# Designing a minibinder against an Hcp1 family effector

The target is an Hcp1 family type VI secretion system effector.

Target sequence: MAIDMFLKVDGVTGESKDSNHTGWTDITSFSWGASQPGNMSVGGGGGAGKVNFNDLHVNALIDKSTTAILKHCASGKHLTKVELSVCKAGGQQVEYARITLEDVLVTSVQYTGADNGDTVGVTYAFQAAKVKQQYWEQTSAGGKGAESSAGWNIKENKEA

Starting binder: SEQDELLMAALDSLLEAYLEDPSTLQARLDQIENAQIPMLAFFHFTFFLIEGLALGIPRGDHRALRRQLRQFKRRVRRQRRAARRAARAAQ

All structures and outcomes here are computed predictions, not experimental measurements.

## Helices 3 and 4 against the target's strands and loops

The first mutant is T46F, in binder helix 3, where threonine rests against target Q133 and hydrogen-bonds to it. The mutation is predicted to be harmful. No reliable complex emerges, but in these surroundings the ring may not repay the lost hydrogen bond. The starting design remains the parent, the best design so far.

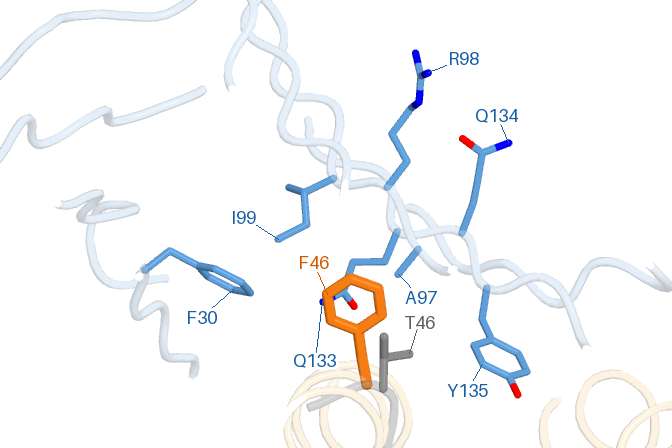
T46F near target A97, I99 and Q133, with the old side chain gray, the new one orange and target residues blue. Only one of the repeated predictions is pictured each time, with dashes for its possible hydrogen bonds; the text follows the consensus of the predictions, so the two can differ.

R80Q changes a helix 4 arginine that grazes target S35 and Q36. It is expected to help and becomes the parent. Glutamine settles against both loop residues and hydrogen-bonds to the backbone of target Q36, suggesting that a shorter, neutral side chain fits better. Elsewhere, binder L25 shifts from target S148 to Y135, while binder L49 and I50 gain target Y96 and F30, respectively.

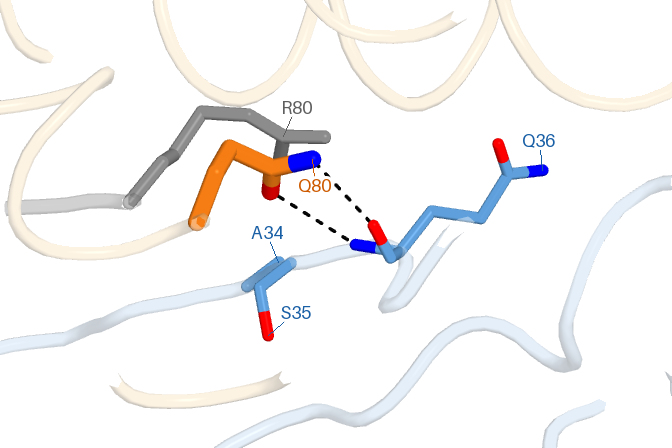
R80Q beside target A34, S35 and Q36.

T46H+A54L enlarges two helix 3 residues: T46, now only brushing target A97 and Q133, and A54, which lies against target I3. The pair is predicted to impair binding severely and is dropped. The model cannot place this binder reliably. Crowding is plausible, but either mutation could be responsible.

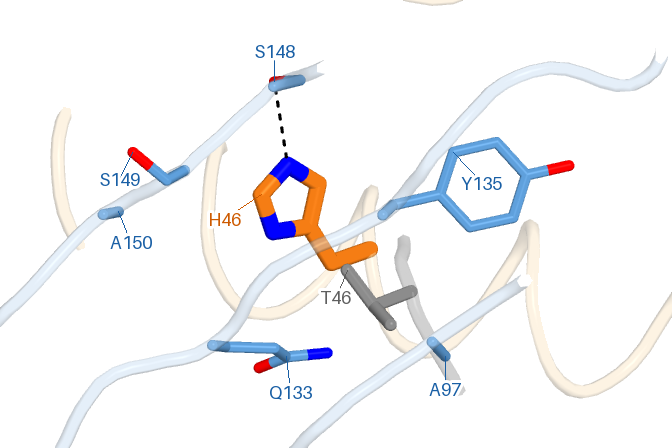
T46H near target A97, Q133 and Y135.

F43E+T46I pairs another replacement of that threonine with a change to binder F43, whose ring contacts target W32, G33, A34, F53 and Q133, and whose backbone hydrogen-bonds to Q133. This mutant is expected to hurt, so the parent stays. There is no dependable structure. Burying a carboxylate among aromatic rings is a likely cost, though isoleucine may contribute.

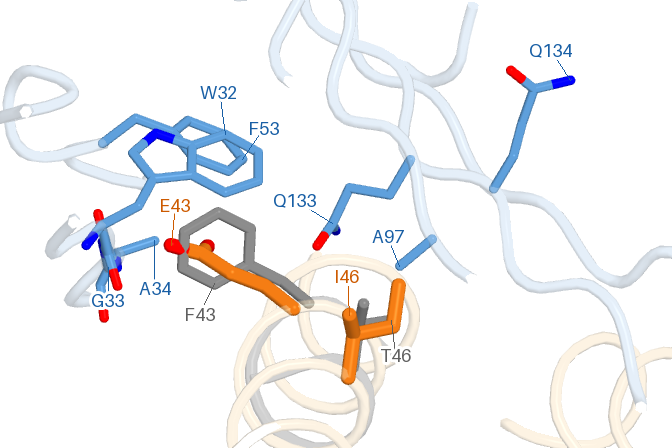
F43E+T46I with target W32, F53, A97 and Q133.

In helix 4, Q79V replaces a glutamine that skims target A34 and S35. It is predicted to be harmful and is not kept. Valine makes the same faint contacts, while binder L49 loses target Y96. The local contacts do not explain the result.

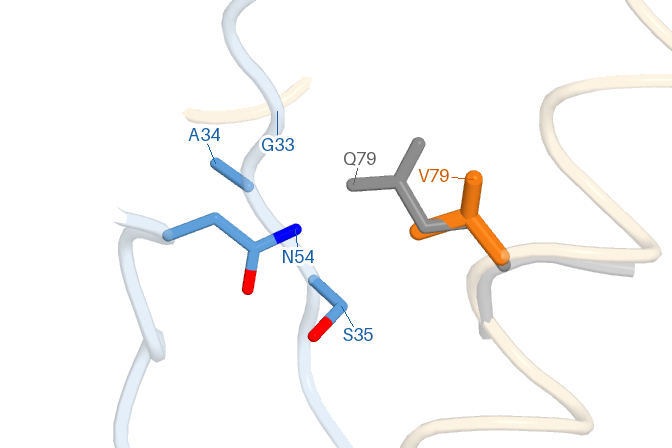
Q79V beside target A34 and S35.

## The hydrophobic face of helix 3

F42Q+A87R alters binder F42, which lies across target Q133, S148, S149 and A150, and A87 in helix 4, which just reaches target P37. The combination is expected to hurt badly and is discarded. No trustworthy complex results. Losing the ring's broad contact with the strands may matter, although the arginine's effect cannot be separated.

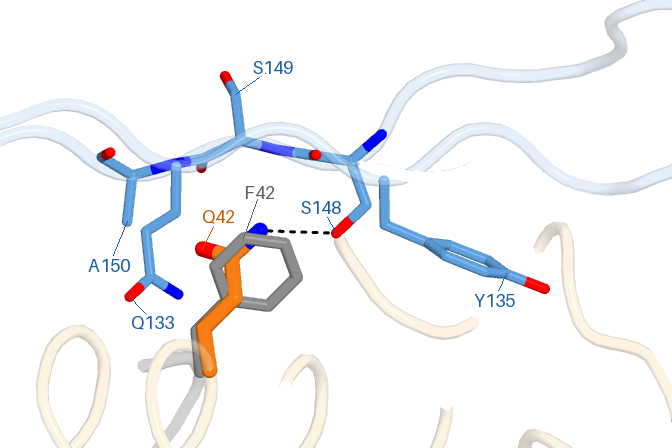
F42Q near target Q133, S148, S149 and A150.

F42Y adds only a hydroxyl to that same ring. It is predicted to be very harmful, so phenylalanine stays. The binder's placement becomes uncertain, perhaps because the site has neither room nor a hydrogen-bond partner for a polar tip.

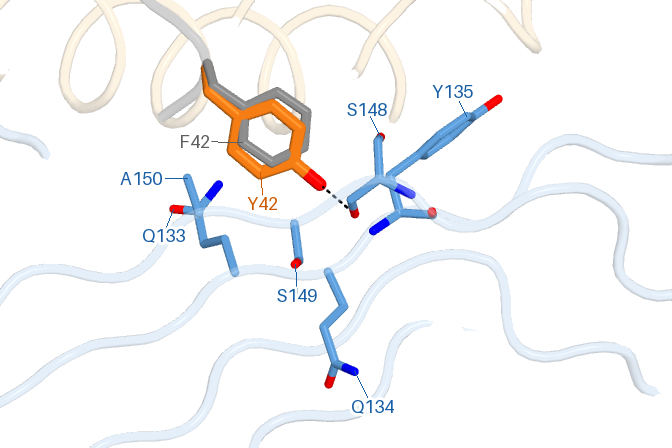
F42Y near target Q133, Y135 and S148.

Further along the helix, I50R replaces an isoleucine nestled against target F30, V86 and A97. The mutation is predicted to impair binding greatly and is rejected. No convincing bound arrangement remains, probably because this nonpolar patch cannot accommodate a long, charged side chain.

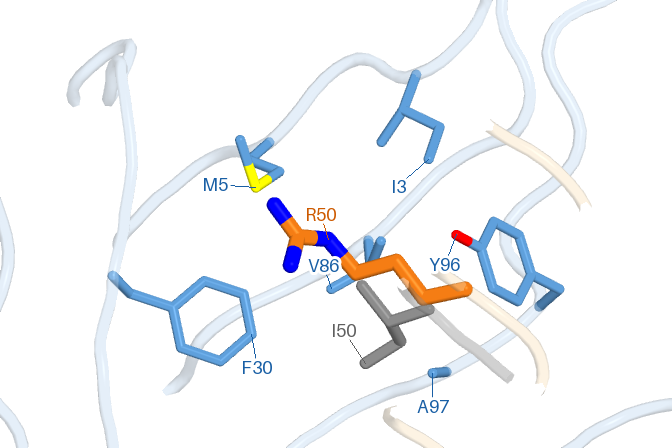
I50R among target F30, V86, Y96 and A97.

Binder L53 touches target I3, K88 and Y96, and L53E makes it acidic. This is expected to hurt substantially, and leucine is retained. Without a reliable complex the reason is tentative, but any attraction to target K88 seems insufficient to replace the hydrophobic packing.

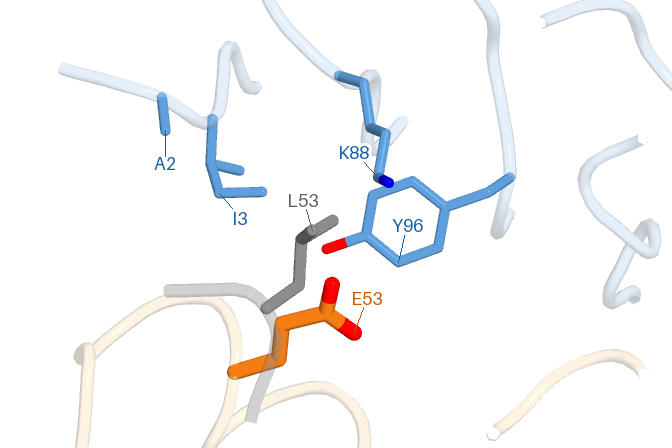
L53E beside target I3, K88 and Y96.

## Helix 2 and the strand around target S148

S23V changes a helix 2 serine in light contact with target E137 and A146. It is predicted to be harmful and is left behind. Valine finds no lasting partner, binder Y18 loses its packing with target Y135, and binder Q36 loses target V51 and its hydrogen bond to the G49 backbone. These distant losses suggest a shift in how the binder sits.

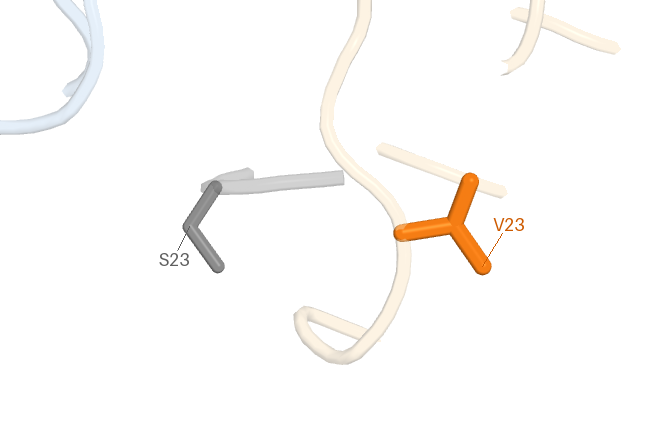
S23V, with the old binder overlaid on the new pose and no target residue close enough to draw.

Q26E replaces a binder glutamine that hydrogen-bonds to the backbone of target S149. The mutant is predicted to impair binding sharply, so the parent stands. Its bound geometry is unresolved. Glutamate has nearly the same shape but cannot donate a hydrogen bond, which may be what this backbone requires.

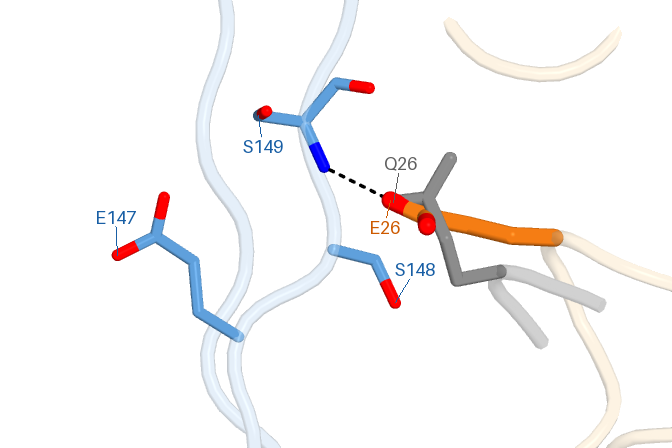
Q26E beside target E147, S148 and S149.

## Helix 3 from target W152 to Y96

A35P+F47Q changes binder A35, which grazes target W152, and binder F47, which sits against target F30, W32 and I99. Together they are predicted to improve binding, and both carry forward. Proline still grazes W152, glutamine only brushes target F30, W32 and Q133, and binder Y18 loses its packing with target Y135. These contacts do not explain the gain, and neither mutation can take the credit alone.

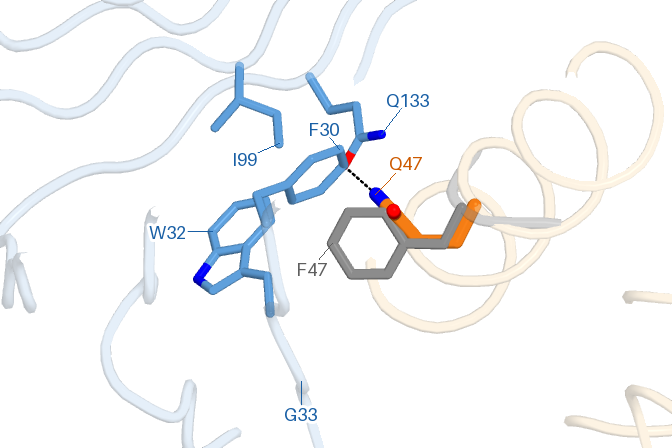
F47Q near target F30, W32, I99 and Q133.

G52I adds a side chain where the binder's glycine has no persistent target contact. It is expected to help and joins the parent. Isoleucine lightly touches target Y96, and the backbone of binder L49 gains a hydrogen bond to that tyrosine, although binder A54 loses target I3. Replacing a flexible glycine may also steady the helix.

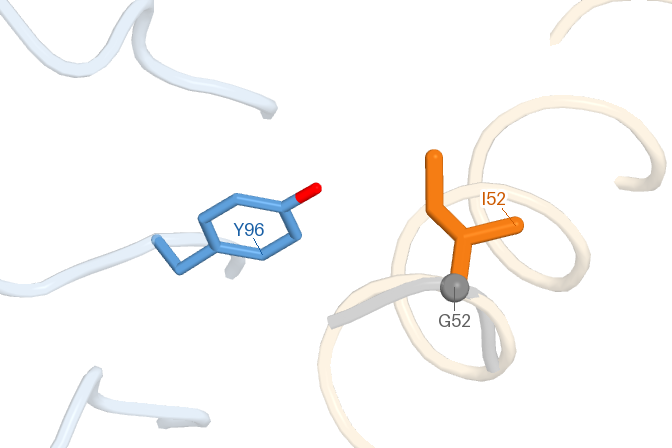
G52I beside target Y96.

Q36Y replaces a binder glutamine that hydrogen-bonds to the target's Q36, N157 and G49 backbone and rests on its V51 and W152. The mutation is predicted to be helpful and is kept. Tyrosine gives up those bonds and lies against target Q36, A48, V51 and W152, while binder I50 loses target F30. Broad aromatic packing apparently outweighs the polar contacts here.

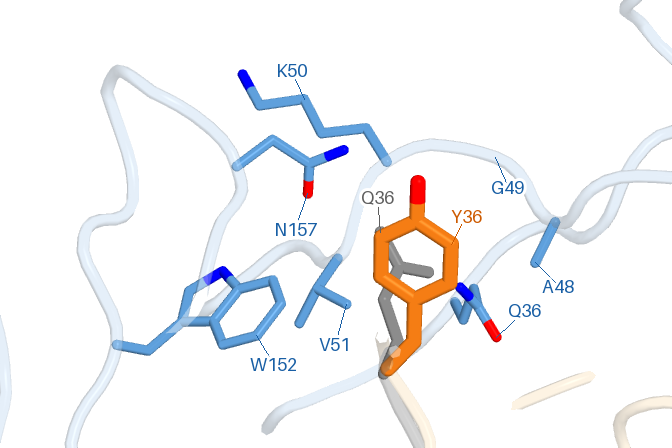
Q36Y among target Q36, A48, V51 and W152.

P38R+T46F changes binder P38, which has no stable target partner, and binder T46, currently against target Q133. This pair is predicted to improve binding and becomes the parent. Arginine forms a salt bridge with target E159, and phenylalanine spans target A97, I99, Q133 and Q134. Binder Q26, P35 and Y36 gain packing with target S148, E159 and G49, respectively, while Y36 loses target Q36 and binder M39 loses target G151.

T46F alone is expected to hurt the starting design, so its effect may depend on context. Removing the proline or the intervening mutations could let the ring fit, or P38R could simply outweigh its cost.

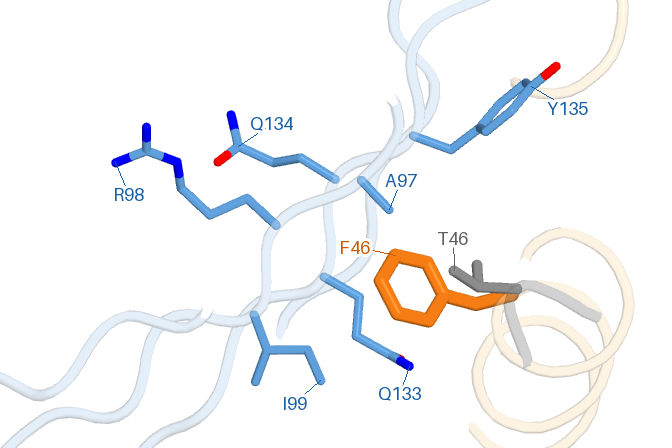
T46F near target A97, I99, Q133 and Q134.

M39F+Q91S alters binder M39, which contacts target F53 and W152, and the binder's terminal Q91, which skims target N39. The pair is predicted to be harmless but no better, so the parent is unchanged. Phenylalanine keeps both aromatic partners and adds target A150 and G151, serine makes no lasting contact, and binder A83 picks up target P37. Additional contacts need not mean a better design.

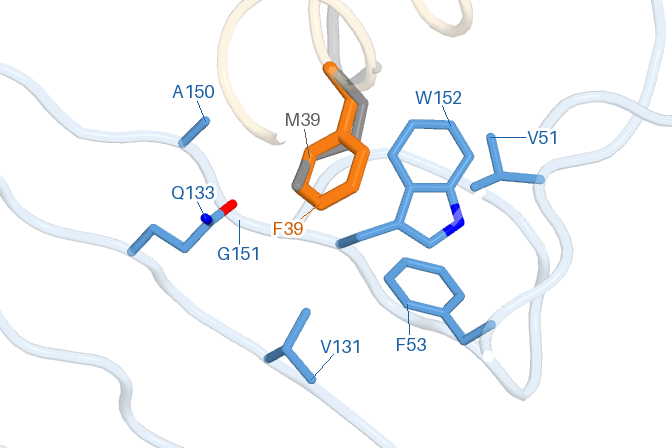
M39F among target F53, A150, G151 and W152.

## What the target's surface favors

The best design carries A35P+Q36Y+P38R+T46F+F47Q+G52I+R80Q, which together are predicted to improve binding greatly over the start, with a confidently modelled interface.

Final binder: SEQDELLMAALDSLLEAYLEDPSTLQARLDQIENPYIRMLAFFHFFQFLIEILALGIPRGDHRALRRQLRQFKRRVRRQQRAARRAARAAQ

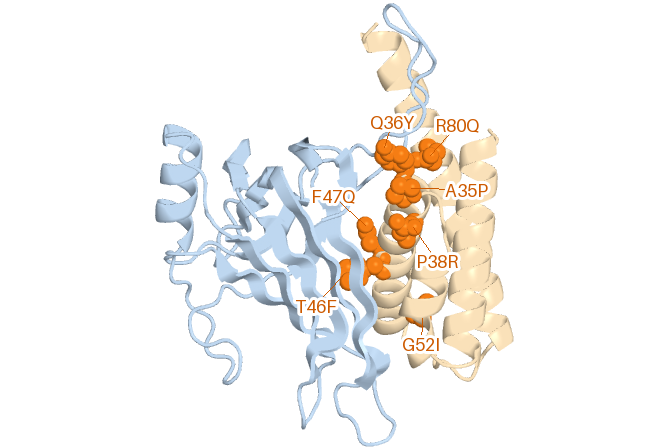
The final complex, with the target pale blue, the binder pale orange and side chains that differ from the start as orange spheres.

The predictions favor an interface carried by a largely hydrophobic helix 3. On the binder, that means phenylalanine at 42 and probably 43, aliphatic residues at 50 and 53, tyrosine at 36, and isoleucine over glycine at 52. Position 39 appears to accept methionine or phenylalanine. Binder R38, facing target E159, and F46 are supported only as a pair, as are binder P35 and Q47.

Around this core, the models favor neutral amides that reach the target's backbone: binder Q26 to target S149, binder Q80 to target Q36 and, in the final complex, binder Q47 to target W32.

They argue against acids at binder positions 26 and 53, arginine at 50, tyrosine at 42, and valine at the lightly contacting positions 23 and 79. Larger residues at 46 call for caution, since the only favorable example comes with other changes to helix 3.